The surface this binder covers on UDP-glucose 6-dehydrogenase from Clostridium scindens is built from short helices and loops, with leucines and a methionine set among acidic side chains. The binder is a 66-residue helical miniprotein that lays its second helix across this patch. Nothing here comes from a binding experiment: every structure and every effect is a computed prediction.

Target sequence: MGGFVADAAIKQMVLAGKSPRNAKVVILGLTFKENCPDSRNSKVEDIIKRLGEYGIEPVIIDPWANERDAKLEYNIELKKLDDAHNADCIIVAVAHNEYRKMSMEDIDLLYKDDLTSNEKVLIDVKGIYKISEIQKFGYRYWRL

Starting binder sequence: GEAELAAEEAELRRLERQLAALNQQIANGDDSPESQHRALRLLLSVFRQERRIRRARRRIERAARQ

In silico complex, binder last:
Amino acid sequence: MGGFVADAAIKQMVLAGKSPRNAKVVILGLTFKENCPDSRNSKVEDIIKRLGEYGIEPVIIDPWANERDAKLEYNIELKKLDDAHNADCIIVAVAHNEYRKMSMEDIDLLYKDDLTSNEKVLIDVKGIYKISEIQKFGYRYWRL
Amino acid sequence: GEAELAAEEAELRRLERQLAALNQQIANGDDSPESQHRALRLLLSVFRQERRIRRARRRIERAARQ
Repeated sequence: MGGFVADAAIKQMVLAGKSPRNAKVVILGLTFKENCPDSRNSKVEDIIKRLGEYGIEPVIIDPWANERDAKLEYNIELKKLDDAHNADCIIVAVAHNEYRKMSMEDIDLLYKDDLTSNEKVLIDVKGIYKISEIQKFGYRYWRL
Repeated sequence: GEAELAAEEAELRRLERQLAALNQQIANGDDSPESQHRALRLLLSVFRQERRIRRARRRIERAARQ
């Protein structure tokens, strides 16, 4: 399942005219379940591993996840959201309430300022954003 | 122009101070869902303000070349 998500992200980045290896990929969420600090058995690990097979190292952000546990369990260094901006591709992997509450205007602030709408890739793993809102923005959108 | 840019930069500094204060409160143990949500909202406001400043600077730069 995680490999399928990563492959979809890569496909959408290629369709956006990007070299995926040069693209900034941001993953929002690491924990096993939304609104929970437990990162053991995270399915996000498969997404990260698959992206790594293509030479892509994503920026991973989850304010619920413990930084030390993430390093020990998955050998990843969690970043803060202020490191997330200027993204080419955003993968919303866990449906934390903070992410559910973000409008599409909020999401747009995380992308590179100079991208056109069809260059912005949004992978909404849990399908938490309204399709009608996404269509207004014209993003390259994929959901599981 | 320049007065507008200065106002936008002042607003950025105000937002950054508010975010720093909230992050300090969170670090000191006020780590509630409400505090986390406020921090996210402030950070998004900082990103919005930075974007406004970049766009304003580009406008001033283009006008200066004419």

At the start, the binder's Leu40, Leu43, Leu44 and Phe47 form a nonpolar stripe against target residues including Leu81, Met102, Leu109 and Leu110. Binder His37 rests on target Lys101, and several binder arginines pair with the target's Asp106, Asp108 and Asp113. Each design makes substitutions in the binder and is compared with the parent sequence, meaning the best one so far.

What does L44Q/R48E/R54M/R55E do to the starting binder? Predicted affinity decreases sharply, and the complex has no reliable pose. Leu44 had packed against the target's Met102, Asp106 and Leu109, Arg48 against Leu109, and Arg54 and Arg55 had paired with Asp113. Losing a nonpolar contact while bringing negative charge to an acidic surface is a plausible cause, though the four effects cannot be separated.

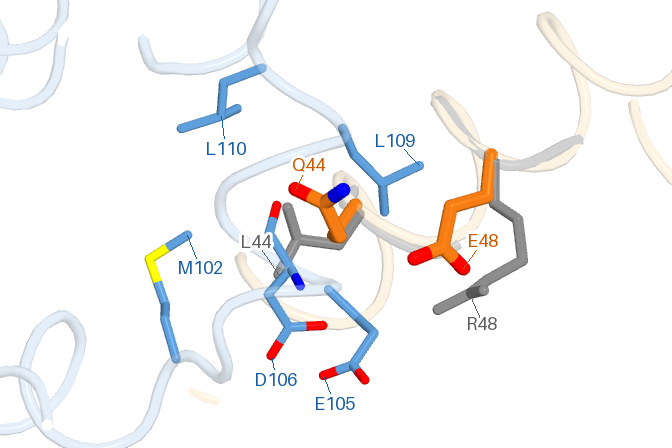
L44Q and R48E, overlaid on the parent's pose near target Met102, Asp106 and Leu109, with old side chains gray, new ones orange and target residues blue. In every panel, a dashed line is a polar contact in that particular model; a bond that most other predictions lack is treated as absent in the text.

How does R41Y/L43M/L44N/F47S fare? Computed binding goes down steeply, again without a dependable pose. Arg41 had formed a salt bridge with target Asp106, while Leu43, Leu44 and Phe47 covered the target from Leu81 to Leu110. Small polar asparagine and serine are probably poor replacements in that stripe.

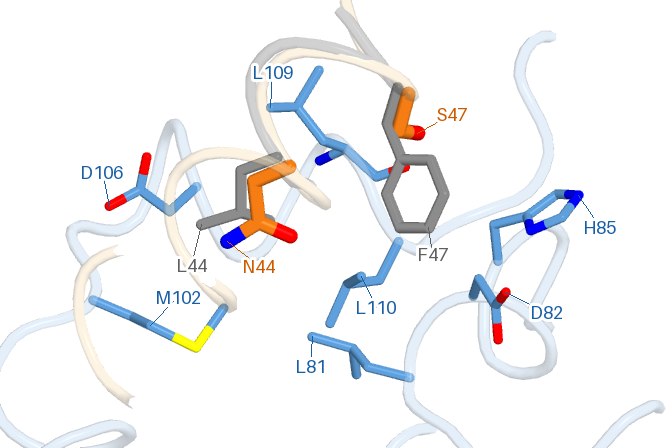
F47S and L44N, overlaid on the parent's pose beside target His85, Met102, Leu109 and Leu110.

What follows from H37F/L40F? This design is expected to be a stronger binder and becomes the parent sequence. Phe37 leaves the histidine's contact with Lys101 for the target's Pro63, Trp64, Glu98 and Tyr99. Phe40 keeps Met102 and trades Glu98 for Leu81 and Leu110, and the binder's Pro33 and Gln36 also reach target Pro63. The two rings seem to bury more nonpolar surface, but neither can be credited alone.

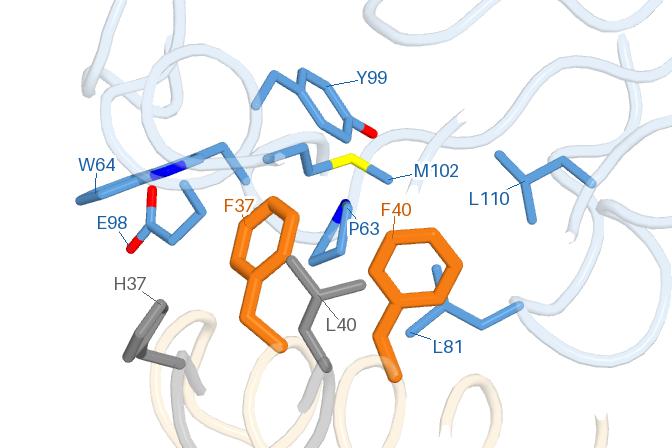
L40F and H37F with target Pro63, Trp64, Leu81, Tyr99 and Met102.

And R51F? Predicted affinity decreases. Arg51 had formed salt bridges with the target's Asp108 and Asp113 and hydrogen bonds to the backbone of Leu109 and Tyr111. Phenylalanine offers neither charge nor hydrogen-bond donors and finds no lasting contact. The neighboring bridge from binder Arg54 to Asp113 also disappears.

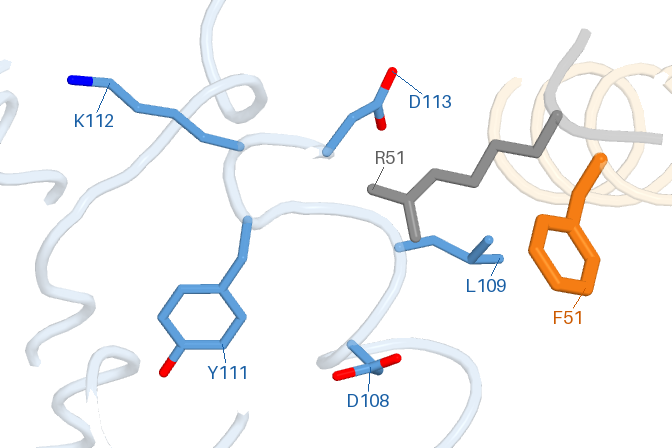
R51F beside target Asp108, Leu109, Tyr111 and Asp113.

Where does Q36Y/F40Y lead? Computed binding goes down. Tyr36 lies against target Pro63 as glutamine did, while Tyr40 retains Leu81 and Met102 but loses Leu110. Its hydroxyl may be unwelcome among those nonpolar side chains, although the substitution at 36 could contribute.

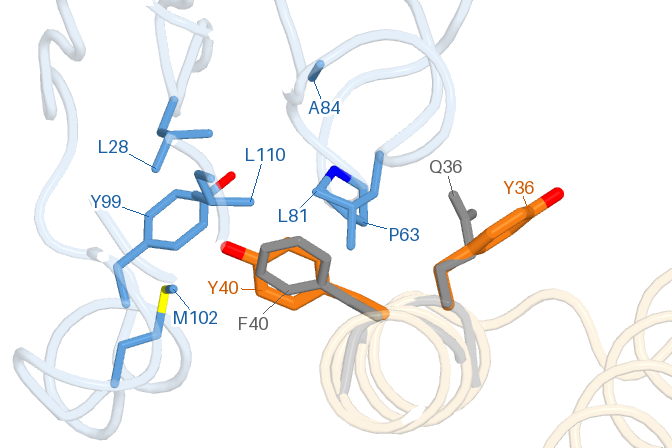
F40Y and Q36Y with target Pro63, Leu81, Met102 and Leu110.

What is the effect of F37N? A much weaker binder is expected. Of the four target residues that Phe37 touched, asparagine keeps only Glu98, and the binder's Pro33 and Gln36 come away from Pro63 as well. This single substitution suggests that the broad nonpolar ring holds this end of the helix in place.

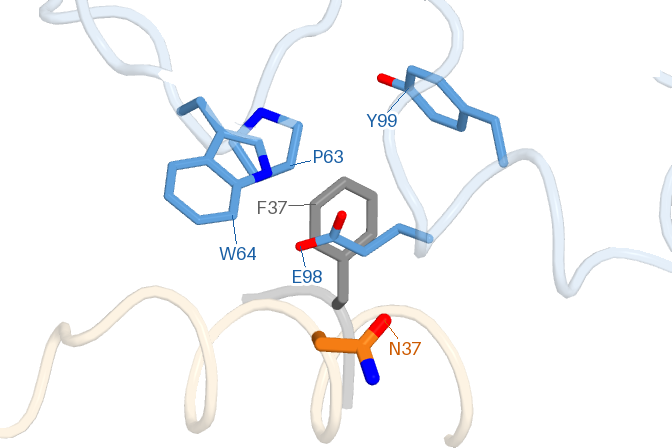
F37N facing target Pro63, Trp64, Glu98 and Tyr99.

How does F40V/R54H compare with the parent sequence? Predicted affinity decreases greatly, and no convincing pose emerges. Valine is probably too short to span the target's Leu81, Met102 and Leu110 as Phe40 did. Histidine, mostly uncharged, is also unlikely to replace Arg54's salt bridge with Asp113.

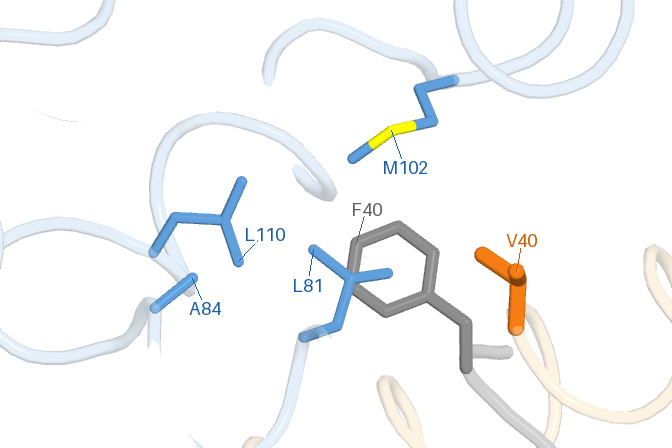
F40V near target Leu81, Ala84, Met102 and Leu110.

What happens with F47L? Computed binding goes up, and the substitution is carried forward. Leucine touches the same target residues as the phenylalanine it replaces, His85 and Leu109, and a hydrogen bond appears between binder Asn23 and target Asp82. The smaller side chain may let the binder settle more closely, but the local contacts do not explain the gain.

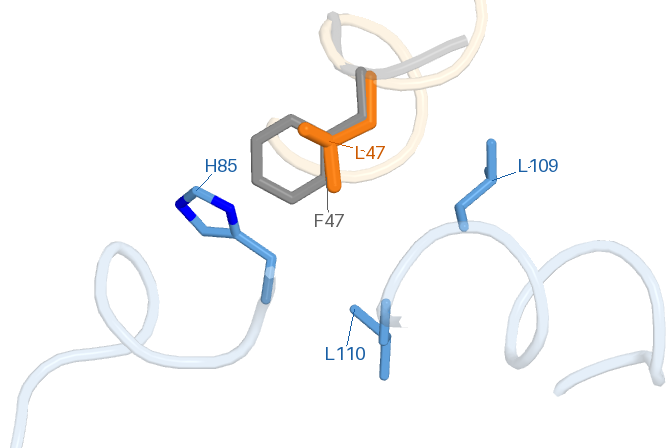
F47L beside target His85, Leu109 and Leu110.

What comes of F37S/A39M/F40L/L47F? The design is expected to be a far weaker binder. Ser37 gives up the target's Pro63, Trp64 and Tyr99 and only grazes Glu98, while Met39 just brushes Leu81. Leu40 and Phe47 still pack on the target but undo earlier substitutions. The loss at 37 resembles that with asparagine and probably accounts for part of the drop.

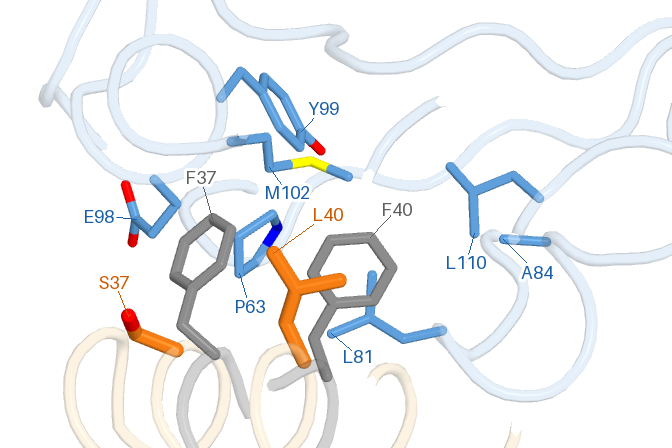
F40L and F37S with target Pro63, Leu81, Glu98, Tyr99 and Met102.

What about L19K/F37Y/R48K/R51Q? Computed binding goes down by a wide margin. Lys19 gains a salt bridge with target Asp82, but Lys48 loses the one with Asp106, and Gln51 replaces arginine's polar network with faint contacts to Leu109 and Asp113. Tyr37 touches only Glu98, so an aromatic ring alone does not guarantee the packing that Phe37 had. Its hydroxyl may be at fault, or the other substitutions may shift the helix.

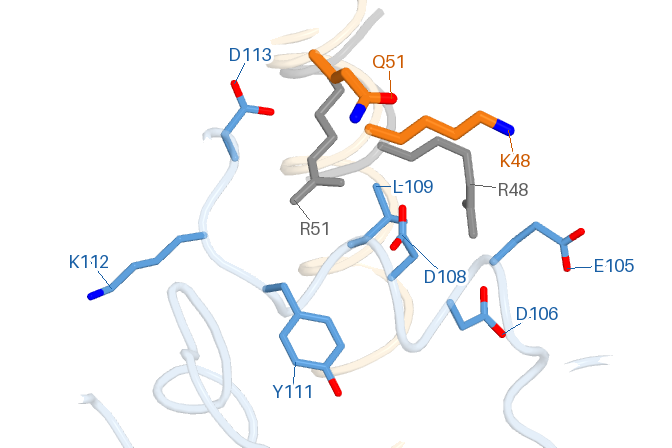
R51Q and R48K near target Asp106, Asp108, Leu109 and Asp113.

How does N23E/Q36K/F37W/R54K turn out? Predicted affinity increases, making this the new parent sequence. Trp37 keeps all of phenylalanine's target partners and adds His96. Lys36 still lies on target Pro63 and now hydrogen-bonds to the backbone of Pro63 and Ala65, while binder Phe40 exchanges Leu110 for Ile61 and Tyr99. Lys54 preserves the bridge to Asp113. Glu23 trades a hydrogen bond with target Asp82 for a nearby like charge, so the gains around 36 and 37 may be outweighing a cost.

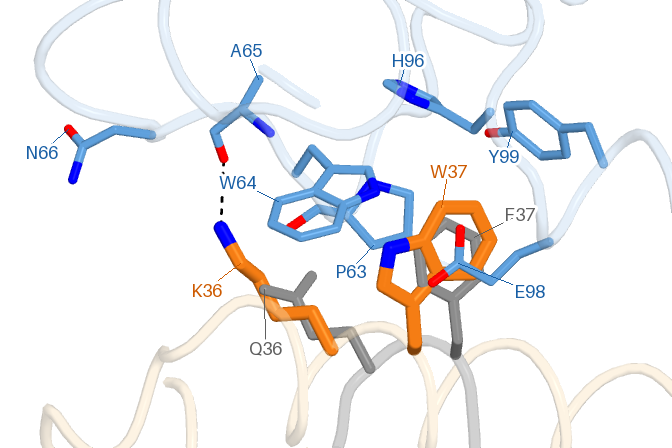
F37W and Q36K with target Pro63, Trp64, Ala65, His96 and Tyr99.

What does K36R do? Computed binding stays about level, and the parent sequence is kept. Arginine makes the same backbone hydrogen bonds to the target's Pro63 and Ala65 and the same packing on Pro63. Either long, positive donor appears to serve.

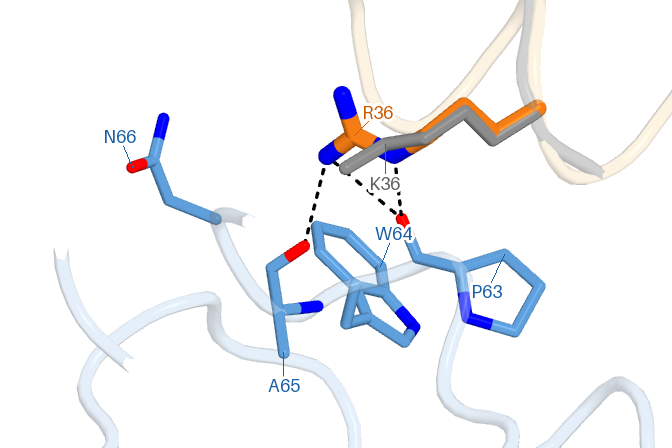
K36R beside target Pro63, Trp64, Ala65 and Asn66.

What is the result of R51W/K54Y? A weaker binder is expected. Trp51 makes only glancing contact with target Leu109, and Tyr54 has no stable partner. The salt bridges to Asp108 and Asp113 and the backbone hydrogen bonds are gone. As with R51F, aromatic bulk seems unable to stand in for charge at this acidic end.

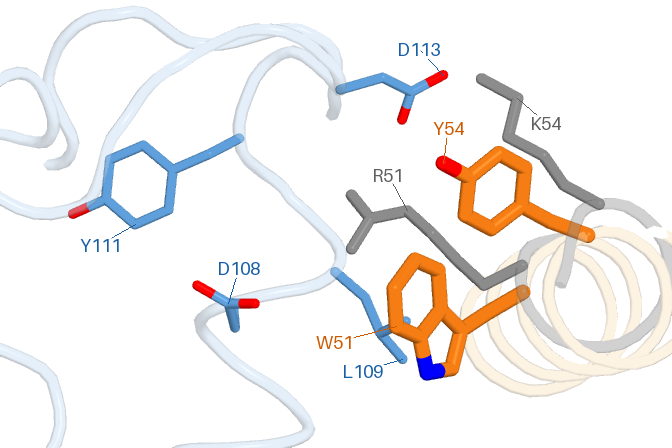
R51W and K54Y near target Asp108, Leu109, Tyr111 and Asp113.

How does L44A/K54M perform? Predicted affinity decreases. Leu44 had packed on the target's Met102 and Leu110, whereas alanine scarcely reaches Leu109. Met54 lies against Asp113 without pairing with its charge, and Arg51 loses its own bridge to that residue. Both the lost packing and the lost ion pairs could matter.

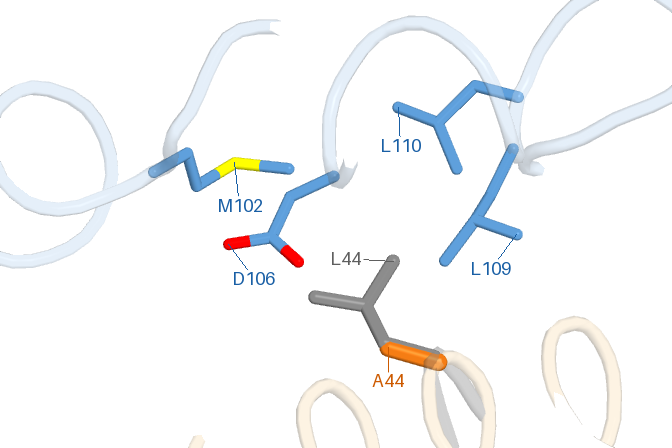
L44A with target Met102, Asp106, Leu109 and Leu110.

And what of R48A? Predicted affinity is essentially unchanged, so Arg48 stays. Alanine loses the salt bridge with target Asp106 but still touches Leu109. That bridge apparently adds little, perhaps because water competes for it, which also makes its loss an unlikely main cause of the drop in the earlier design containing R48K.

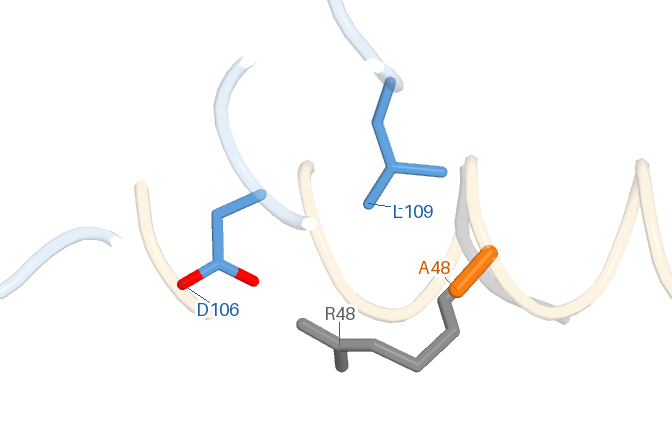
R48A beside target Asp106 and Leu109.

What does Q18E/D30N/S35Q/L42A bring? Computed binding hardly moves, and the substitutions are not retained. None of these binder positions has a persistent target contact before or after, which fits their tolerance.

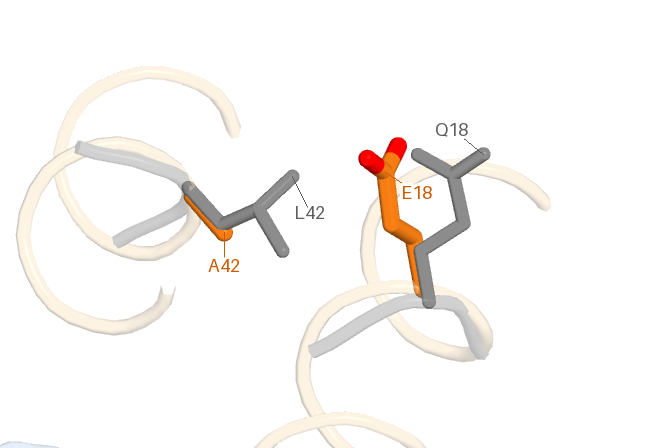
Q18E and L42A, with no target residue close enough to be drawn.

The best design overall differs from the start by N23E/Q36K/H37W/L40F/F47L/R54K. It is expected to be a much stronger binder, and its interface is predicted with confidence.

Final binder sequence: GEAELAAEEAELRRLERQLAALEQQIANGDDSPESKWRAFRLLLSVLRQERRIKRARRRIERAARQ

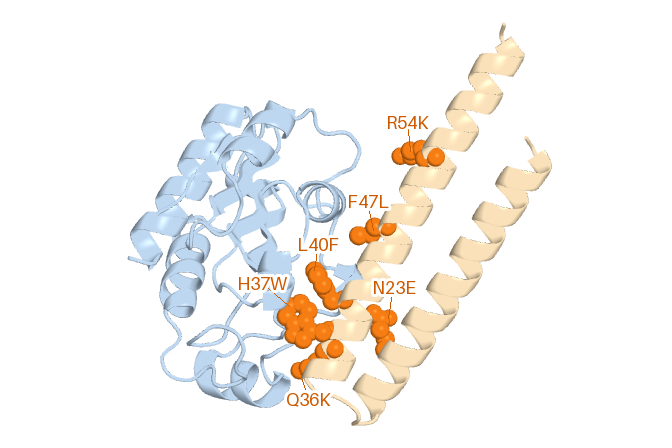
The whole final complex, with the target pale blue, the binder pale orange and the side chains that differ from the start as orange spheres.

The predictions favor a helix with a ring-shaped anchor at one end, a nonpolar middle and positive charge at the other end. Binder position 37 does best with tryptophan or phenylalanine against the target's Pro63, Trp64 and Tyr99, with lysine or arginine at 36 bonding to the nearby backbone. The middle suits phenylalanine at 40 and leucine at 44 and 47, covering the target's Leu81, His85, Met102, Leu109 and Leu110. At the acidic end, Arg51 engages Asp108, Asp113 and the backbone, supported by lysine or arginine at 54.

The predictions disfavor a small polar residue at 37 and the loss of arginine at 51. On the less direct evidence of combined substitutions, they also argue against tyrosine at 37 or 40, small or polar side chains in the nonpolar middle, and uncharged residues at 54. Position 48 tolerates alanine, and positions away from the interface leave room for variation.